The target is endo-1,4-beta-xylanase A from Peptoniphilus ivorii.

Target sequence: MKQIRRKIAAALAVLMLLPSAVYAKNFSDIGGHWSAPYVRTLSDMGIVSGYGDGSFRPNGTVSKAEFFAMVNRAAGLRRTYTVTFSDVAPGSWYYREVAKGVKAGYLTPTTGRLHPNQPISRQEAMRILAYMYNMTASPGSLSRFSDANFIAPAARPGVAALVDAGVVSGYGDGRFVPGGSITRGEVAKVFQVLIANYNKPLARTVLDSKIPFGPRDLYE

Starting nanobody, numbered sequentially along the chain: QVQLVESGGGLVQAGGSLKVSCAASGRTLSDDSVAWFRQAPGKEREFVSGIDYKGDTYYADSVKGRFTISRDNTKNTVSLQMDSLKPEDTAVYYCAAGGFFGFFPPREEDFDYWGQGTQVTVSS

Predicted starting complex, target first:
Amino acid sequence: MKQIRRKIAAALAVLMLLPSAVYAKNFSDIGGHWSAPYVRTLSDMGIVSGYGDGSFRPNGTVSKAEFFAMVNRAAGLRRTYTVTFSDVAPGSWYYREVAKGVKAGYLTPTTGRLHPNQPISRQEAMRILAYMYNMTASPGSLSRFSDANFIAPAARPGVAALVDAGVVSGYGDGRFVPGGSITRGEVAKVFQVLIANYNKPLARTVLDSKIPFGPRDLYE
Amino acid sequence: QVQLVESGGGLVQAGGSLKVSCAASGRTLSDDSVAWFRQAPGKEREFVSGIDYKGDTYYADSVKGRFTISRDNTKNTVSLQMDSLKPEDTAVYYCAAGGFFGFFPPREEDFDYWGQGTQVTVSS
Repeated sequence: MKQIRRKIAAALAVLMLLPSAVYAKNFSDIGGHWSAPYVRTLSDMGIVSGYGDGSFRPNGTVSKAEFFAMVNRAAGLRRTYTVTFSDVAPGSWYYREVAKGVKAGYLTPTTGRLHPNQPISRQEAMRILAYMYNMTASPGSLSRFSDANFIAPAARPGVAALVDAGVVSGYGDGRFVPGGSITRGEVAKVFQVLIANYNKPLARTVLDSKIPFGPRDLYE
Repeated sequence: QVQLVESGGGLVQAGGSLKVSCAASGRTLSDDSVAWFRQAPGKEREFVSGIDYKGDTYYADSVKGRFTISRDNTKNTVSLQMDSLKPEDTAVYYCAAGGFFGFFPPREEDFDYWGQGTQVTVSS
């Protein structure tokens, strides 16, 4: 109950800090774009901002480092742990965000390369989000995708959970495209749907069992 | 080791212009996300403008169309040109670095490094 309330409290804190609909933005480049309703809803809530030129850029890709920063901000992560990745320098803008990801446990520390400036794949983004929201499911529902065999084993439980929850969907041609680069419009949909579902009773007892310290240990 | 130093503040009449600049040592601003925040007396610090590591710019609604952010990589500086100034723009202006822009509205806790601030006063 308390850990579910912390996940709800983190989403509520984001929602409670959101300005009224008077701060909603009419982005110049989302008219007719499939992500428009999600982007507008998030903008009405004050959750997202666009660029200085009035664009949102819904088809722009998101790097790994940018995605980590987005997740960390949404989850209210503050605590850090040791970073050992050979291509993550202490002076980089993303160093602390990677350190938060290691502390939260969605990044496994190695001495290898993280590739922080590479576009993040759809499956890796889903794996991280499912981990952070303590969502998992049997991968059987993934058989509906013609490319299910290309979903990495480590991502399957999380992708299945997000698909089953309606957070993500495949494309109209029956593919999931697990290796595809996630776009800003897709991130907007995922966050909008997660925020909506997070204010509902989701698998509250599962949240407590997936994070050794619980969500409250990540916030302070 | 990292220092951010603001300059260019001062007193200006309403409708006038002013340019504030942020110079950095110990950190290369061309590889960073840099923001201007401001704090009026009795108010919370608020986001004004930013430029990210990719060169994309960001503006609070209250300053859009009046303020222009720019970066000079040869001088390792970020500047804010403030035009059509209003008494409501009176504040201490702070330079901040080491943060992230784009998807979420910027917050002061998102930035690791801060300058000491420069006072901008707009008289009516």

All structures and binding effects here are model predictions, so experiments might show something different.

The first step is F100W in the nanobody's CDR3, and the modelled interaction gets weaker. F100 rests against the target's helical residues E66, A69 and M70 and its loop residue W93. Tryptophan offers a larger aromatic surface, but this variant yields no reliable bound structure, so its contacts cannot explain the result. The starting design remains the current lead.

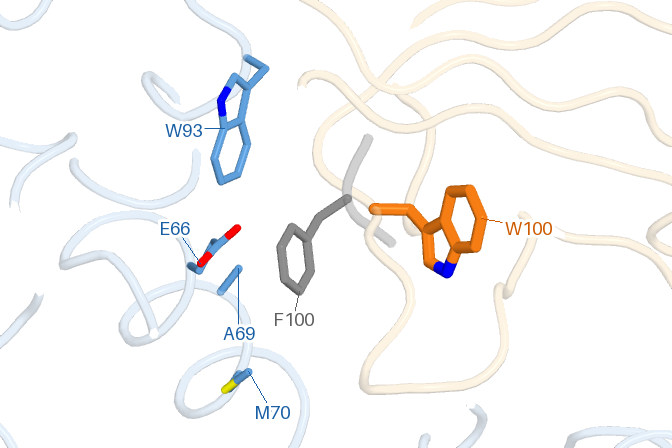
F100W is shown with target residues E66, A69, M70 and W93, with the old side chain in gray, the new one in orange and the target's residues in blue. Throughout, dashed lines are the polar contacts of just the one model drawn; the text goes by what most predictions agree on, which may be fewer bonds.

With F100L at the same position, predicted binding is about unchanged. Leucine still reaches the target's A69 and W93 but gives up E66 and M70. Elsewhere, binder F104 gains a backbone hydrogen bond to target S49, while binder Y59 loses touch with target G52. These gains and losses may roughly cancel, and phenylalanine stays.

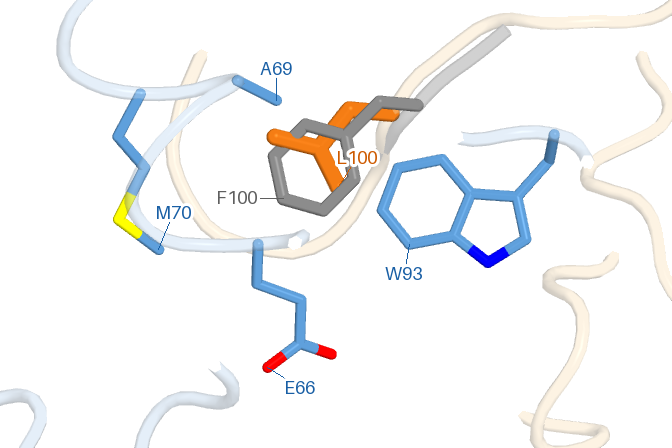
F100L is shown with target residues E66, A69, M70 and W93.

Next comes F103A, also in CDR3, which is predicted to bind far worse. The phenylalanine fills a hydrophobic pocket lined by the target's V48, F56, M70, V187, A188 and F191, and its backbone hydrogen bonds to that of target S49. With alanine, no dependable complex emerges. A methyl group cannot fill that space, so the ring is probably a central anchor, and it is retained.

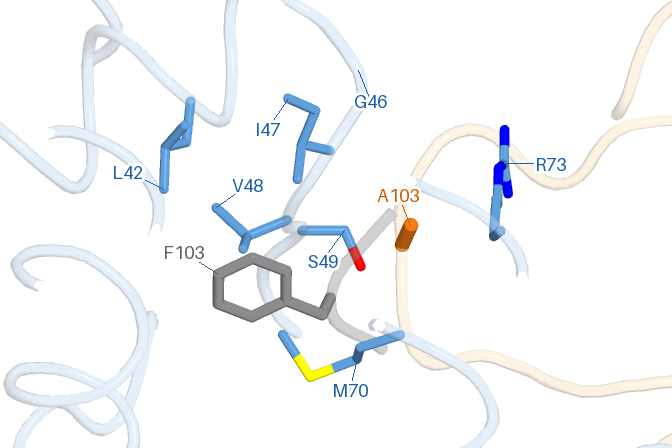
F103A is shown with nearby target residues, including I47, V48, S49, M70 and R73.

Two positions along, P105V makes the modelled interaction stronger. Proline lies against the target's I47 and V48, and its backbone hydrogen bonds to target R73. Valine keeps the V48 contact and the R73 bond, and adds a backbone-to-backbone hydrogen bond with I47. Unlike proline, valine has an amide hydrogen to donate, which plausibly explains the gain. This variant becomes the current lead.

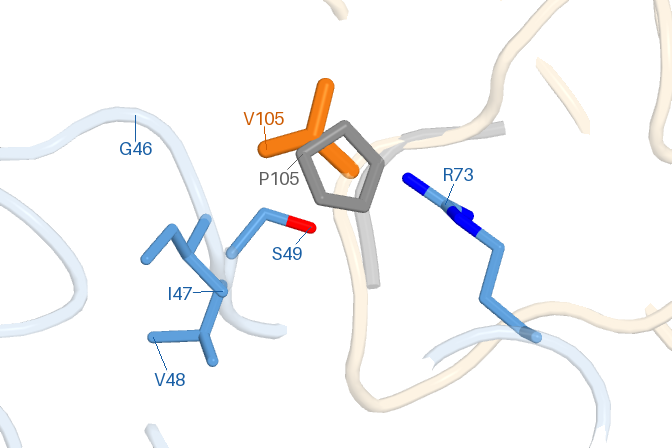
P105V is shown with target residues G46, I47, V48, S49 and R73.

The CDR3 substitution D110W gives a design that is predicted to bind worse. Aspartate forms a salt bridge with target R73, whereas tryptophan can only lean against it. Binder F100 picks up a contact with R73, but binder V105 loses its hydrogen bond to that arginine and binder R107 no longer meets it. A negative partner seems to suit R73 better than extra bulk does, and D110 stays.

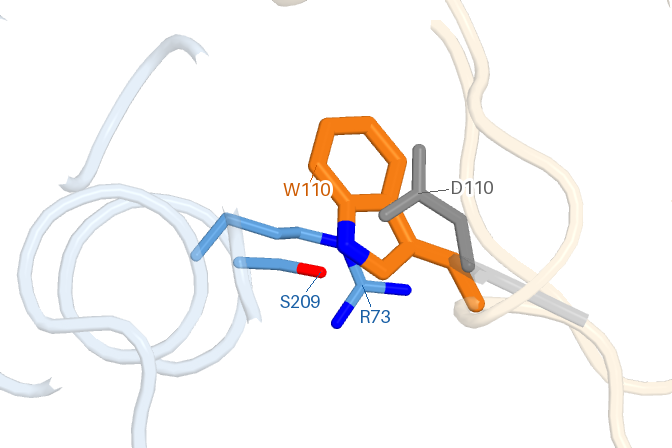
D110W is shown with target residues R73 and S209.

F100L is then tried with V105 in place, and the modelled interaction gets much weaker. Leucine touches the target's A69, M70 and W93, missing only E66, while binder V105 gains a contact with target G46. Such small shifts do not explain the size of the drop. The same substitution was neutral earlier, a reminder that a result may not transfer between backgrounds. The current lead is unchanged.

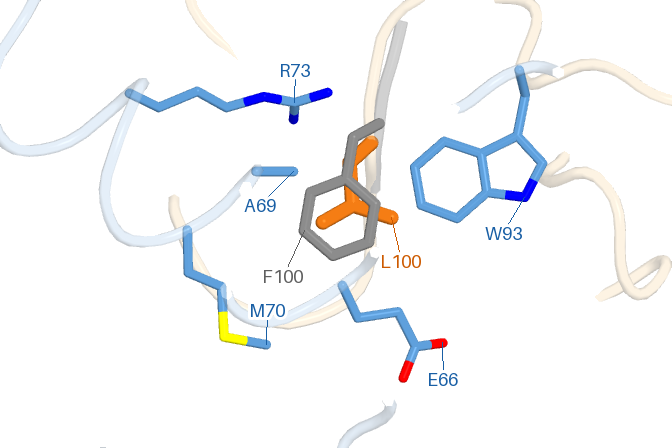
F100L is shown with target residues E66, A69, M70, R73 and W93.

The next step combines Y53I, T57M and Y58H in CDR2, and the design is predicted to bind worse. I53 still touches target W93 but cannot make tyrosine's hydrogen bond to target E66. M57 preserves the backbone bond with target G52, and H58 keeps target Y51 while losing G50. In CDR3, F100 also loses target M70 and F103 loses target F191. No single substitution can be blamed, and none is kept.

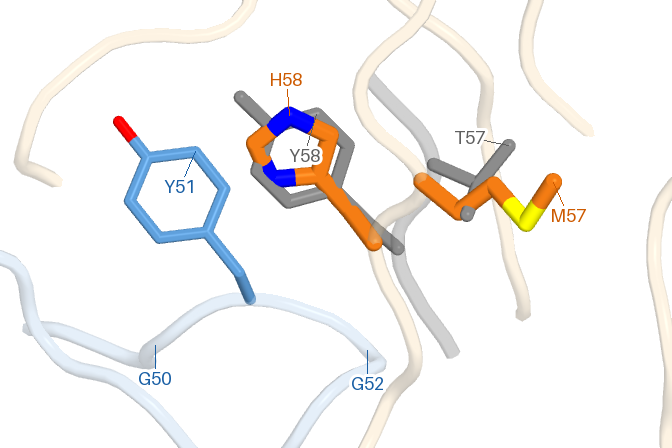
Y58H and T57M are shown with target residues G50, Y51 and G52.

When Y58V, F100W and P106A go in together, the modelled interaction gets stronger. Y58 lay against the target's G50 and Y51, while the smaller valine only grazes the loop from S49 to G52. W100 meets the same target residues as phenylalanine did: E66, A69, M70 and W93. Binder position 106 remains peripheral, with alanine just brushing target R73, and binder D110 loses some close contact with R73 but keeps its salt bridge.

The contacts offer no clear reason for the gain. F100W alone was unfavorable in the starting design, so its surroundings may matter, but the credit belongs to the combination. All three substitutions join V105 in the current lead.

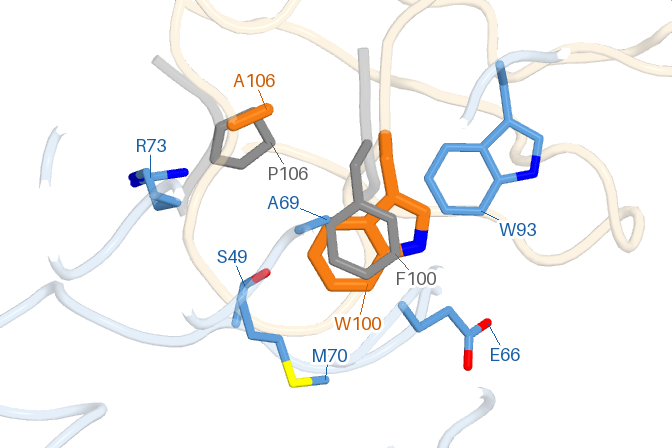
F100W and P106A are shown with target residues S49, E66, A69, M70, R73 and W93.

With G102L in CDR3, the nanobody is predicted to bind worse. The glycine's backbone hydrogen bonds to target R184. Leucine loses that bond and instead contacts the target's E66 and W93, while binder F103 gains a contact with target L42. Glycine may allow a backbone shape that leucine cannot easily adopt, and it is kept.

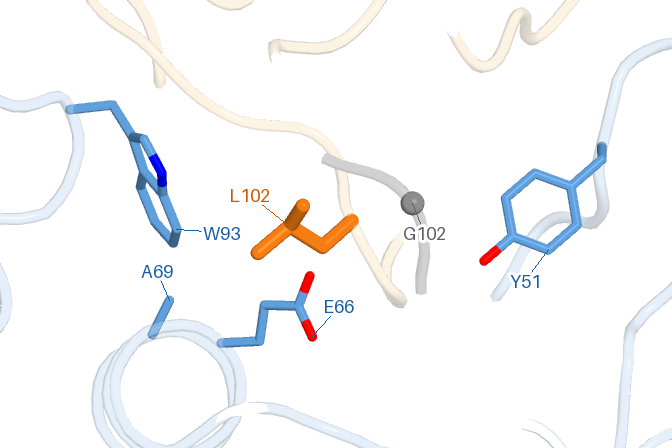
G102L is shown with target residues Y51, E66, A69 and W93.

At another CDR3 glycine, G99M leaves the modelled interaction much weaker. G99 only skims target W93, whereas methionine reaches the target's A69, W93 and E97. Binder Y53 and F101 gain contacts with target E66, and F101 with A69 too, but binder W100 loses A69, M70 and W93. The new side chain appears to displace its large neighbor, so G99 stays.

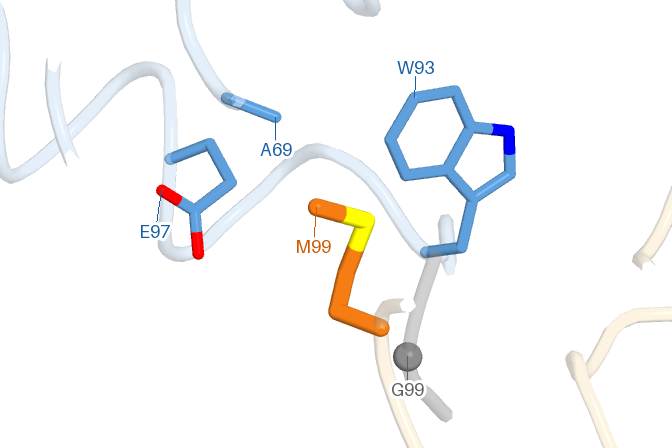
G99M is shown with target residues A69, W93 and E97.

G99N puts a shorter, polar side chain there and is predicted to bind far worse as well. Asparagine touches the target's W93 and E97 and hydrogen bonds to the latter. Yet binder Y53 and F101 shift as they did with methionine, and W100 suffers the same losses. Two different chemistries giving one pattern suggests a shortage of room, and glycine is again retained.

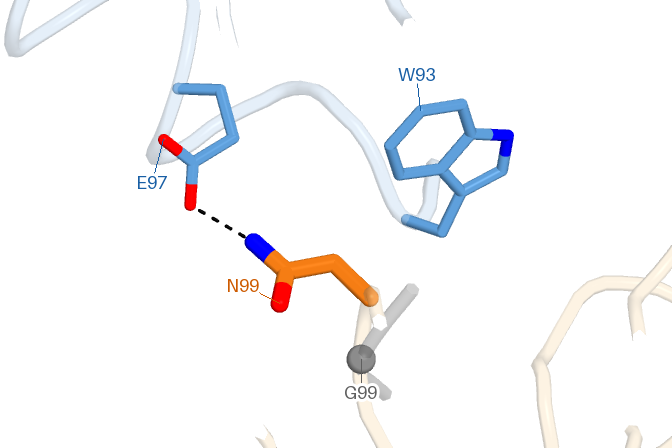
G99N is shown with target residues W93 and E97.

Adding a hydroxyl through F103Y makes the modelled interaction weaker. Tyrosine keeps most of the pocket contacts, trades target F191 for R184, and hydrogen bonds to the backbone of target R184 and A188. It also gains a further bond to target S49. Those bonds may not repay the cost of burying a polar group in a greasy pocket, and F103 remains.

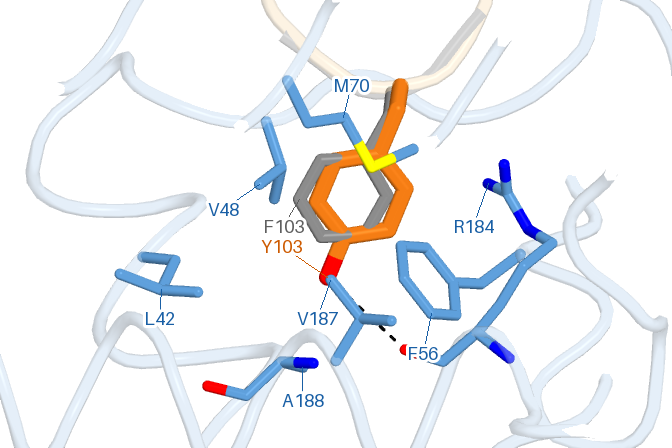
F103Y is shown with target residues L42, V48, F56, M70, R184, V187 and A188.

The combination of Y53R, V105Y and R107L is predicted to bind far worse. R53 stays against target W93 but loses the hydrogen bond to target E66, despite its complementary charge. Y105 keeps both backbone bonds and target V48, exchanging side-chain contact with target I47 for Y23 and S49. L107 still touches target R73 and removes a pairing of like charges, which ought to help. The cause cannot be isolated, and the current lead stands.

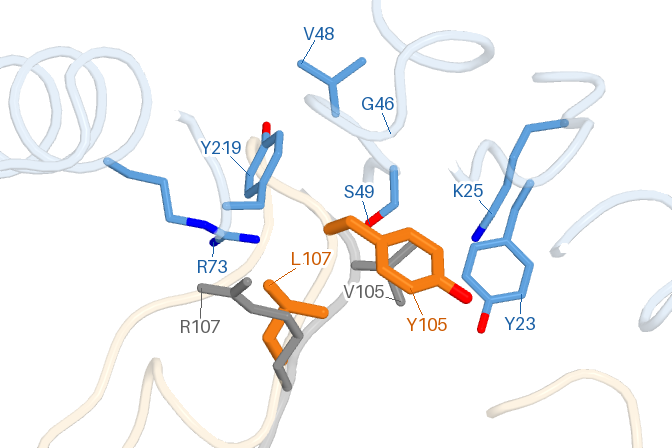
V105Y and R107L are shown with nearby target residues, including Y23, V48, S49 and R73.

With Y53F, V58I and A106R together, the modelled interaction becomes much weaker. F53 keeps target W93 but lacks the hydroxyl that bonded to target E66. I58, like valine, makes only glancing contact with the target's G50 to G52. R106 gains a hydrogen bond to target S49, while binder G102 loses its bond to target R184. The two lost bonds could both contribute, though their effects are not separable, and the set is discarded.

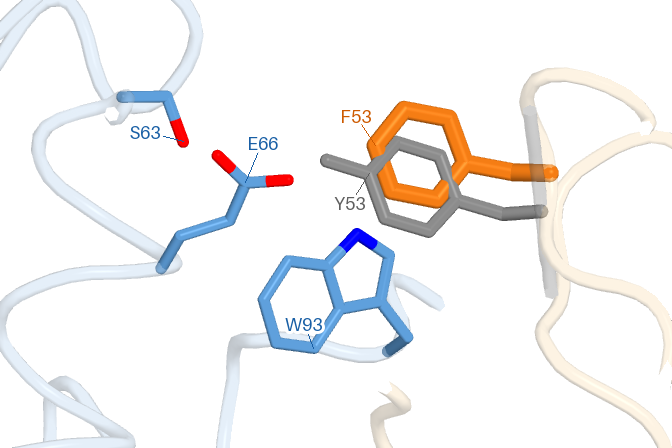
Y53F is shown with target residues S63, E66 and W93.

The best design overall carries Y58V, F100W, P105V and P106A. It is predicted to bind far better than the starting nanobody, with moderate confidence in the modelled interface.

Final sequence: QVQLVESGGGLVQAGGSLKVSCAASGRTLSDDSVAWFRQAPGKEREFVSGIDYKGDTVYADSVKGRFTISRDNTKNTVSLQMDSLKPEDTAVYYCAAGGWFGFFVAREEDFDYWGQGTQVTVSS

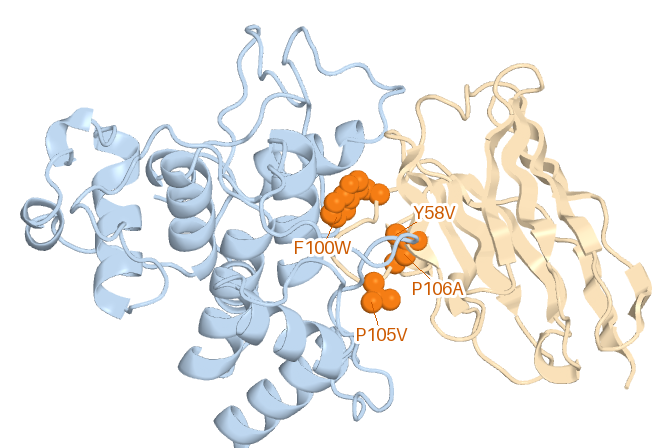
The whole final complex is shown with the target in pale blue, the binder in pale orange and the side chains that differ from the start as orange spheres.

For this target, the predictions favor a hydrophobic CDR3 surrounded by polar contacts. Binder position 103 suits phenylalanine, filling the pocket around target V48, F56, M70 and F191, with binder F104 alongside. Position 100 does best with an aromatic ring across target E66, A69, M70 and W93, although tryptophan is favored only together with other substitutions. Valine at 105 supplies a compact hydrophobic side chain and a backbone able to bond with target I47.

Around that core, the predictions favor aspartate at binder position 110 facing target R73, and glycines at 99 and 102. Tyrosine at 53 also looks worth keeping, since every design that replaces it loses the bond to target E66 and fares worse, though always alongside other changes. The binder's K54, D56, D61 and D112 form salt bridges with target E66, R57, K25 and R96, respectively, but their importance is untested. The changes to avoid are shrinking the ring at 103 or making it polar, removing the charge at 110, and crowding the two glycine positions, even when doing so creates new contacts.